# Designing a minibinder against a CdiA C-terminal domain protein

The target is a bacterial tRNA nuclease CdiA C-terminal domain-containing protein.

Target sequence: MRKDMGMIADWWYEDQGSLLELHTGYRNNIKMYLPDFTILTNEGEYEFEETKGWFPPKDYTKIKLALEQYDNPITLIFANLTNCKSNRPQYNRAMRLKPHLETKGGRLILDAGKSIFKPIQFMFEY

Starting binder sequence: SRNEERLRRLLDAIRERLARGDLSSEEFRDYKIFESLASEMLTRYPERVTEEVANTFEDVFRKLV

The two are predicted to dock like this:
Amino acid sequence: MRKDMGMIADWWYEDQGSLLELHTGYRNNIKMYLPDFTILTNEGEYEFEETKGWFPPKDYTKIKLALEQYDNPITLIFANLTNCKSNRPQYNRAMRLKPHLETKGGRLILDAGKSIFKPIQFMFEY
Amino acid sequence: SRNEERLRRLLDAIRERLARGDLSSEEFRDYKIFESLASEMLTRYPERVTEEVANTFEDVFRKLV
């Protein structure tokens, strides 16, 4: 979509050349992170996007490490993450990550989903 | 359960389409959103996968695909 409108130069789904090594600092452990999308900007820079349906602590840690160890902007995208009881831990983690995303030039998007997803999303809320 | 199997089949189908990669950028994002929601329901809330839930996912799948 953004390429079709001239906003980016190119993009890829799960580009293996963008596979990031994340150093955990524990027992020399290395975690691997493959971003959902890699974007080449018109300025020739690479950015990443990550789409989540569920945001557990392990995924928070993964993205935080990527932000600490790489200079690339990362945008974290949720279809519809609201501050309701069932979502509160995920919502709080996302909001805690938001300034780190923005410092590197990325964004947190909480409501990127089309209305067709709303019936499913209501099934998670309580 | 049979309804969990129905939802698993939809998840497998969307994953297969994502893997083929003959999709627009909008389709990739929509399919990834569907994959994330179906996967989350099956892994975190399998006890909630009633016939109504499976039907709802199936209806959305048909609108996407």

All structures and effects on binding described here come from computational prediction, not from measurements at the bench.

## Helix 2 and the edges of the interface

The first variant combines F28L and R48V, and is predicted to diminish binding sharply. In the starting binder, F28 on helix 2 lies against the target's W11, Y13 and F37, while R48, in a loop, only grazes target residues M123, F124 and Y126. The variant cannot be placed on the target with confidence. Losing a ring from that aromatic cluster is a plausible cause, though R48V may contribute.

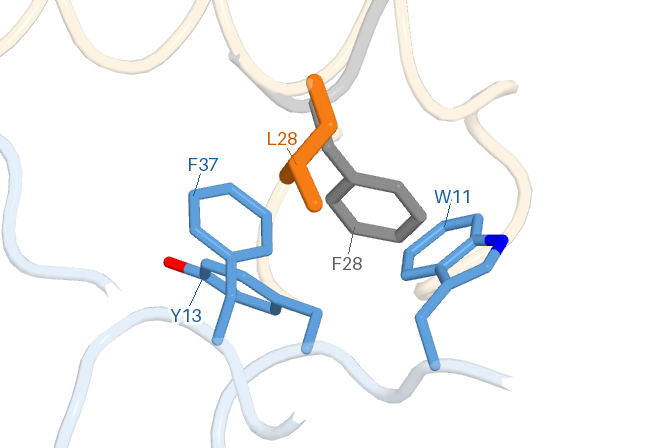
F28L beside target residues W11, Y13 and F37, with the variant laid onto the earlier pose; in the close-ups, old side chains are gray, new ones orange and target residues blue. Here and below, any dashes link polar atoms that lie close in one sampled model; only those that persist from model to model count as bonds in the text.

K63Q, on helix 3, is predicted to be neutral. The lysine hardly reaches the target's I116, whereas the uncharged glutamine rests against it. Elsewhere, binder K32 loses touch with target T51, and the starting design stays ahead.

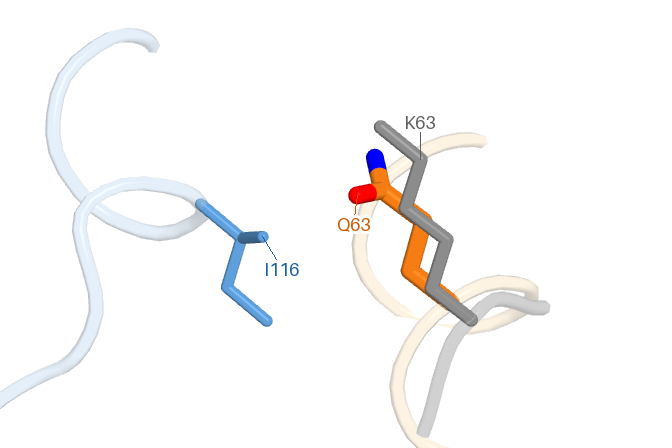
K63Q next to the target's I116.

With L23D, D30A and V60R together, the modelled interface deteriorates. Binder loop position 23 only brushes target W11 either way. On helix 2, alanine gives up D30's salt bridge to target K114 and its contact with F117. On helix 3, V60 sat against the target's greasy I116, F117 and I120, while the arginine pairs with D111 and touches G113 in an altered pose. The new salt bridge apparently cannot make up for the losses.

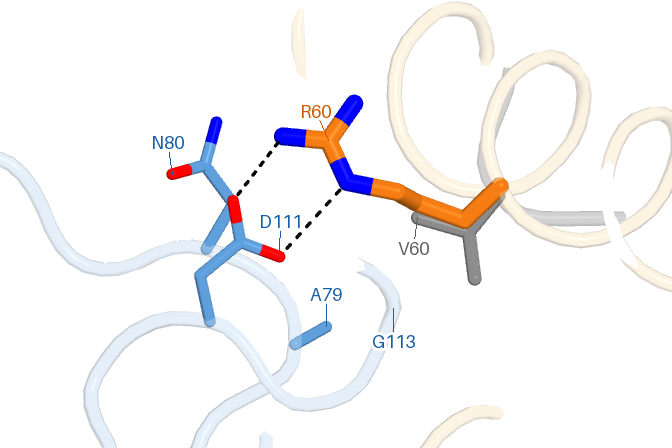
V60R with target residues A79, N80, D111 and G113, the old binder laid onto the new pose.

Pairing I33V with F57Y is predicted to be deleterious. Binder I33, on helix 2, touches the target's A79 and F117, but the shorter valine keeps only F117. On helix 3, tyrosine retains F57's contact with target I120 and adds M123. Either a gap at position 33 or a hydroxyl among nonpolar neighbours could be responsible.

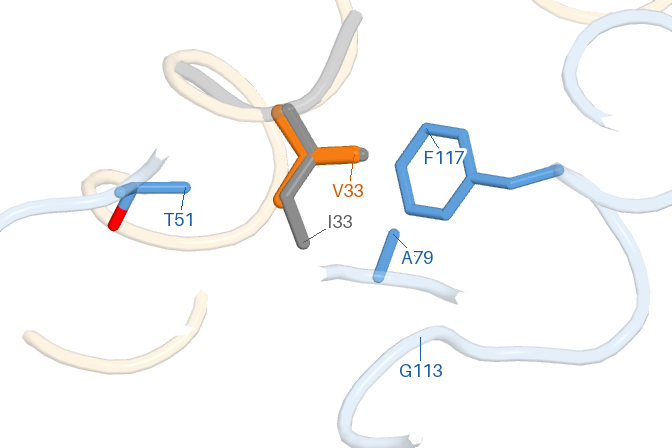
I33V near target residues T51, A79, G113 and F117.

A variant carrying E26W, F28M and R44W is predicted to diminish binding greatly. The binder adopts a different pose, in which W26 meets target M123 and E26's salt bridge to K114 is gone. M28 keeps only W11 of the target's aromatic cluster, while loop position 44 still touches target W54. Both variants lacking F28 fare very poorly, which suggests the ring matters, although neither isolates it.

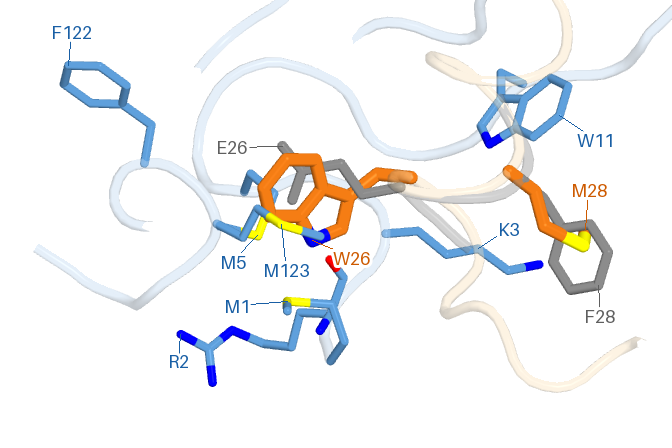
E26W and F28M with target residues including W11, F122 and M123, the old binder laid onto the new pose.

## Along the face of helix 2

L37Y leaves predicted binding about the same. The binder's leucine lies against target F117, I120 and F124. Tyrosine keeps these partners and reaches further, forming hydrogen bonds to the target's Q121 and the backbone of G53, while binder K32 slips off T51. There is evidently room for the ring, but the variant is not kept.

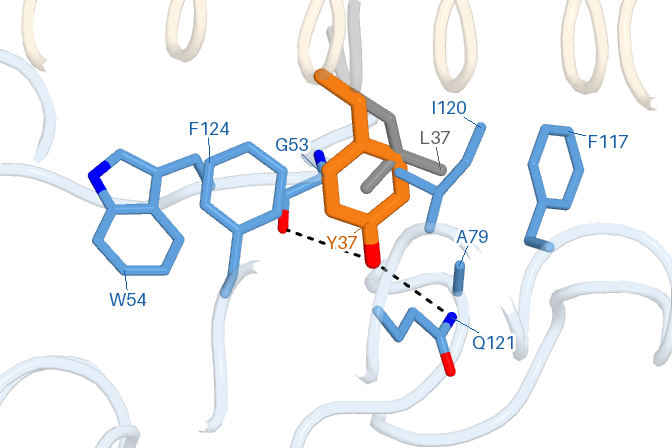
L37Y among target residues including G53, F117, I120, Q121 and F124.

The modelled interface deteriorates when E26I joins R44F. Isoleucine trades binder E26's salt bridge with target K114 for a contact with M1, and phenylalanine meets target W54 as the arginine did. Binder K32 also loses its hydrogen bond to target Y13. These lost polar interactions may explain the decline, but the two changes cannot be separated.

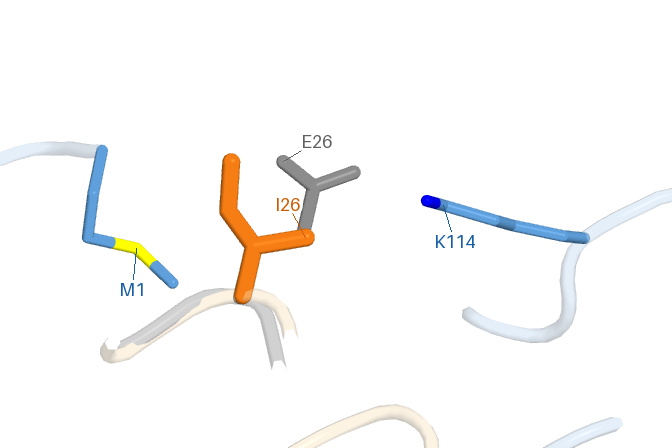
E26I with the target's M1 and K114.

R29Y, on its own, is predicted to diminish binding. The binder's arginine forms a salt bridge with target E49. Tyrosine offers E49 a hydrogen bond instead and leans on the target's R2, W11 and F37, with the binder in a different pose. A rigid ring here may be unable to fit without disturbing the rest of the interface.

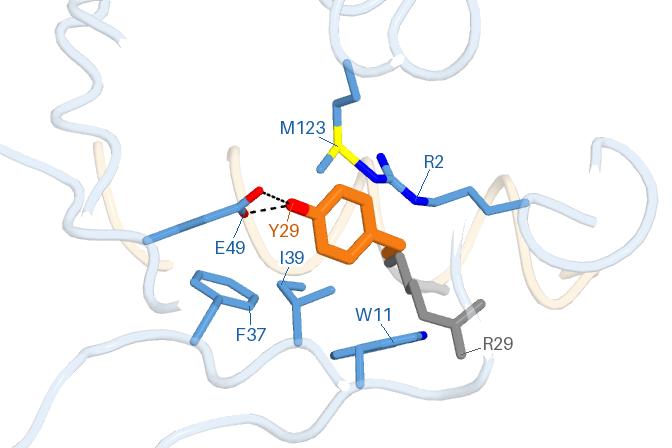
R29Y with target residues including R2, W11, F37 and E49, the old binder laid onto the new pose.

Combining A13E, L37Y and K63Q is predicted to boost binding, and this variant becomes the best design so far. Binder position 13, on helix 1, has no lasting contact with the target before or after. Y37 again adds target G53 and a hydrogen bond to Q121, and Q63 settles on target I116. Binder S36 gains a hydrogen bond to the backbone of target W54, while binder K32 loses its T51 contact and its hydrogen bond to Y13. L37Y and K63Q were each neutral alone, so the gain could come from their combination, from an indirect effect of A13E, or both.

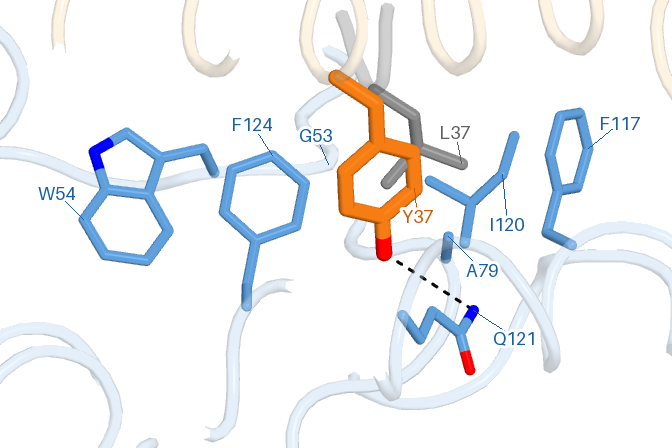
L37Y with target residues including G53, W54, F117, Q121 and F124.

Adding E27K to this design is predicted to be deleterious. Neither side chain at this helix 2 position engages the target steadily. Elsewhere, binder D30 leaves target F117, and binder R29 comes close to the target's similarly charged R2. The charge reversal may act indirectly, but the contacts give no firm explanation.

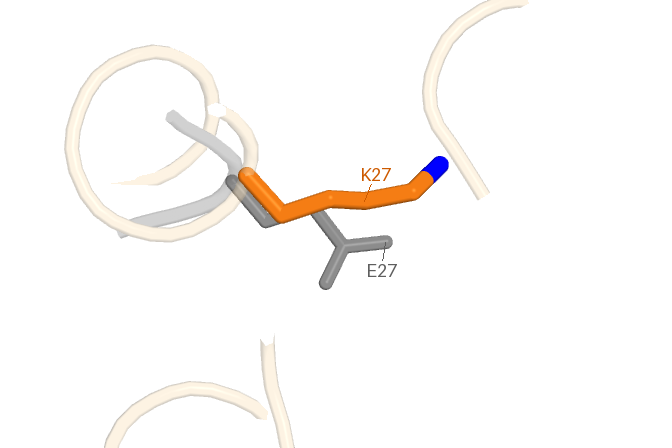
E27K, with no target residue near enough to be drawn.

D30E with L64I is also predicted to diminish binding. The longer glutamate preserves the salt bridge to target K114 but lacks the aspartate's contact with F117. On helix 3, isoleucine touches the target's I116 and F117 just as leucine did, and binder Y37 picks up target W54. With so much preserved, side-chain length or branching may be the issue.

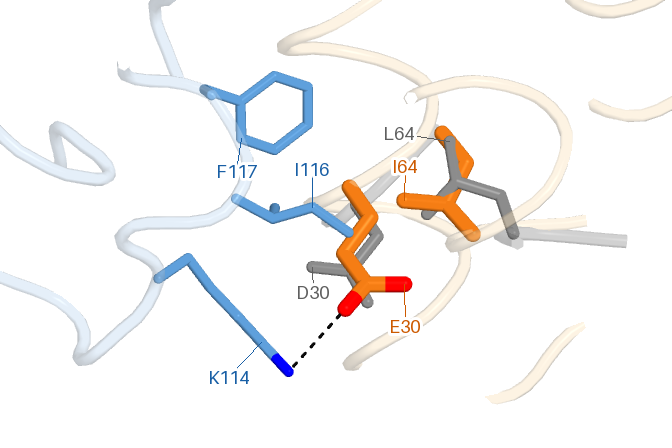
D30E and L64I beside the target's K114, I116 and F117.

## Helix 2 and the loop that follows it

With K32Q and Y45S, the modelled interface deteriorates. Binder K32 forms salt bridges with the target's E14 and D36. Glutamine replaces these with hydrogen bonds to target Y13 and D36, and touches T51. In the binder's loop, serine gives up Y45's contact with target F124, while R48 gains a hydrogen bond to the backbone of target M123. Losing a positive charge beside two acids is a likely cost, though it is not isolated here.

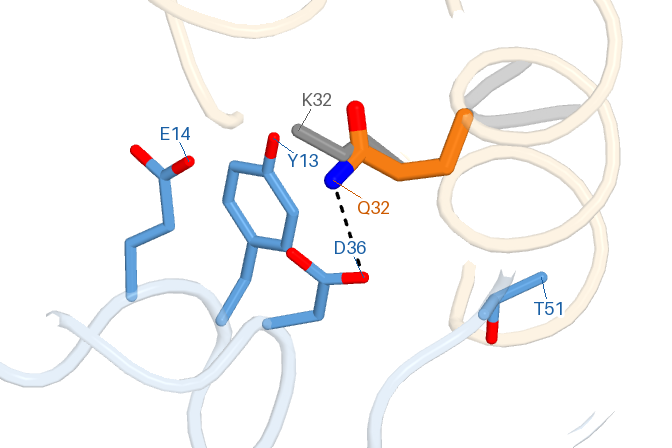
K32Q with target residues Y13, E14, D36 and T51.

The trio D30E, I33A and Y45F is predicted to be strongly deleterious. This time E30 makes no salt bridge and only skims target F117, and binder E26 stops lying against target K114. Alanine keeps F117 but loses the target's T51 and A79, which I33 reached. F45 still meets target F124. Small gains elsewhere do not compensate, and shrinking position 33 has again accompanied a decline.

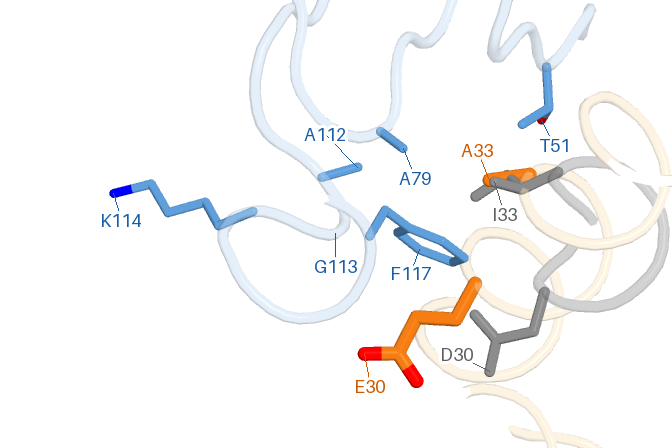
I33A and D30E with target residues including T51, A79, K114 and F117.

Y45P alone is predicted to be beneficial and is carried forward in the best design so far. Proline drops the tyrosine's contact with target F124, but binder R44 now lies against that ring and binder E52 reaches target M123. The gain comes even though binder Y37 lets go of target Q121 and binder R29 approaches target R2. Proline restricts the backbone, so it may hold the loop in a shape that suits its neighbours.

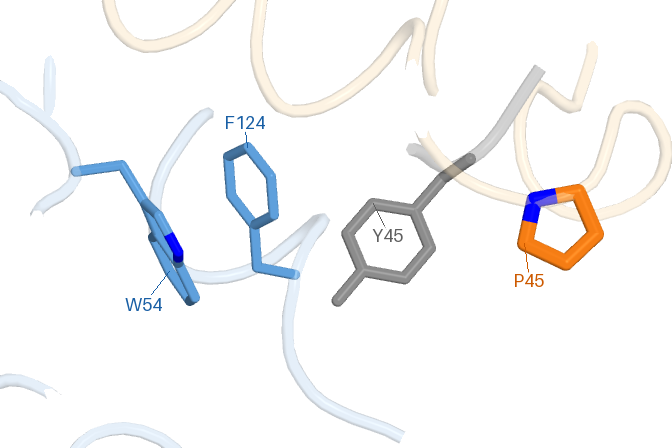
Y45P near the target's W54 and F124.

Next, K32M is predicted to diminish binding substantially. Methionine fits against the target's Y13, D36, F37 and T51, but cannot form the lysine's salt bridges to E14 and D36. Binder R29 also leaves target F37, and binder M41 leaves M123. Together with the glutamine variant, this suggests that the acidic patch needs a positive partner more than it needs extra packing.

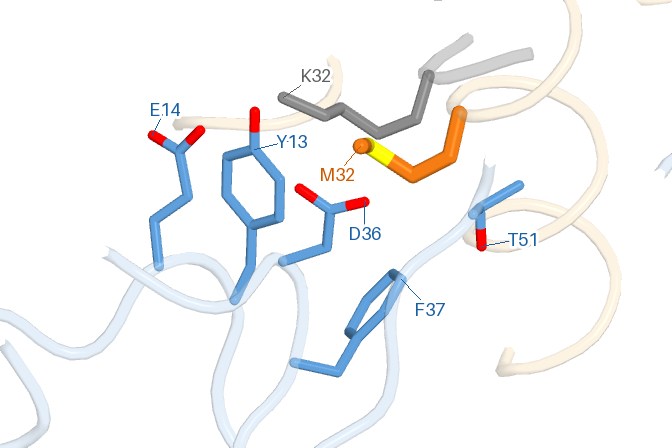
K32M among target residues Y13, E14, D36, F37 and T51.

## Side-chain fit across the three helices

L18I, on helix 1, makes the modelled interface deteriorate sharply. Both side chains touch the target's Y13, so the contacts do not explain the result. Isoleucine branches closer to the backbone and is less favourable in helices, which might disturb the binder's own packing.

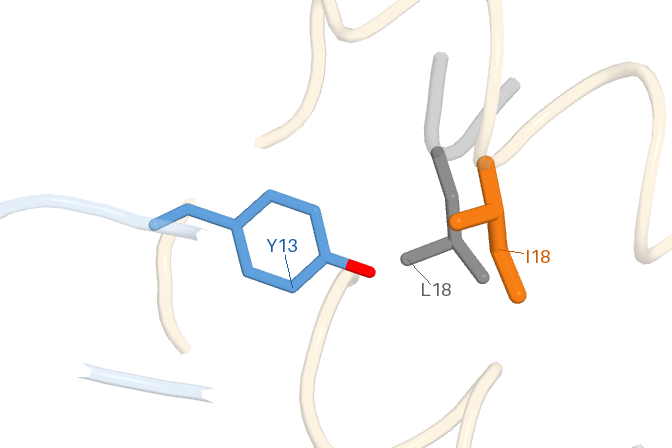
L18I beside the target's Y13.

Changing V53I and V60L together is predicted to be highly deleterious. These helix 3 positions keep their target partners: M123 for position 53, and I116, F117 and I120 for position 60. However, binder F34 and T56 both lose target I120, and binder F28 loses W11. The extra bulk may wedge apart surfaces that already fit closely.

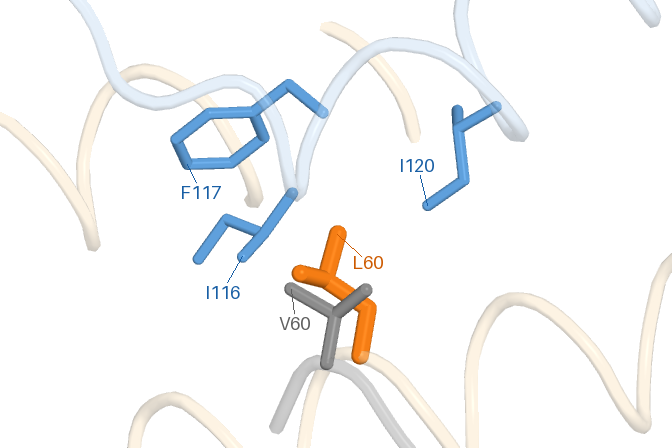
V60L against target residues I116, F117 and I120.

S25Y with I33F is predicted to boost binding, and both changes are kept. Binder S25 touched only target W11, whereas tyrosine also covers F37 and forms hydrogen bonds to R2 and E49. F33 retains the isoleucine's target partners, T51, A79 and F117, and extends to K52, I77, F78, A112 and G113, apparently filling spare room. Binder R29 gains target T51 and no longer crowds R2, while binder E26 loses its salt bridge to K114. Either new ring could account for the improvement.

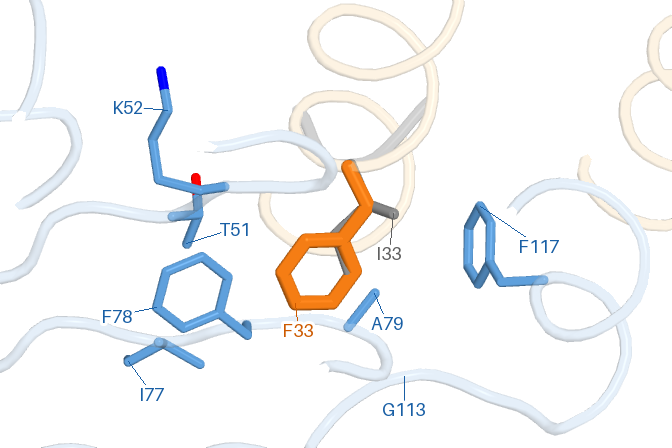
I33F among target residues including T51, I77, F78, A79 and F117.

## The complete interface

That variant is the best design overall. It carries A13E, S25Y, I33F, L37Y, Y45P and K63Q, and is predicted to bind far better than the starting design, with a confidently modelled interface.

Final binder sequence: SRNEERLRRLLDEIRERLARGDLSYEEFRDYKFFESYASEMLTRPPERVTEEVANTFEDVFRQLV

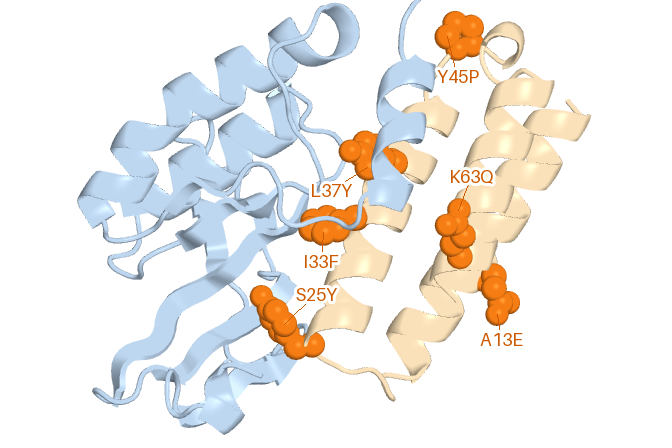
The final complex, with the target in pale blue, the binder in pale orange and side chains that differ from the start as orange spheres.

The predictions favor a binder whose helix 2 presents aromatic rings to the target. Binder Y25 and F28 meet the cluster of target W11, Y13 and F37, with L18 from helix 1 also on Y13. Binder F33 occupies the space between target T51, A79 and F117, and Y37 lies along target F117, I120 and F124, though it is neutral alone.

Among charged residues, the clearest preference is for lysine at binder position 32, facing target E14 and D36. The best design also keeps D30 opposite target K114, along with E27 and R29, but manages without the E26 salt bridge.

Against the target's I116, F117, I120 and M123, the predictions favor close nonpolar packing from binder V53, F57, V60 and L64. Proline suits loop position 45, even without steady target contact.

The changes to avoid on their own are L18I, E27K, R29Y and K32M. Replacing F28, shrinking position 33, lengthening D30 and enlarging the helix 3 valines also look unfavorable in the models, though each was tried only alongside other changes.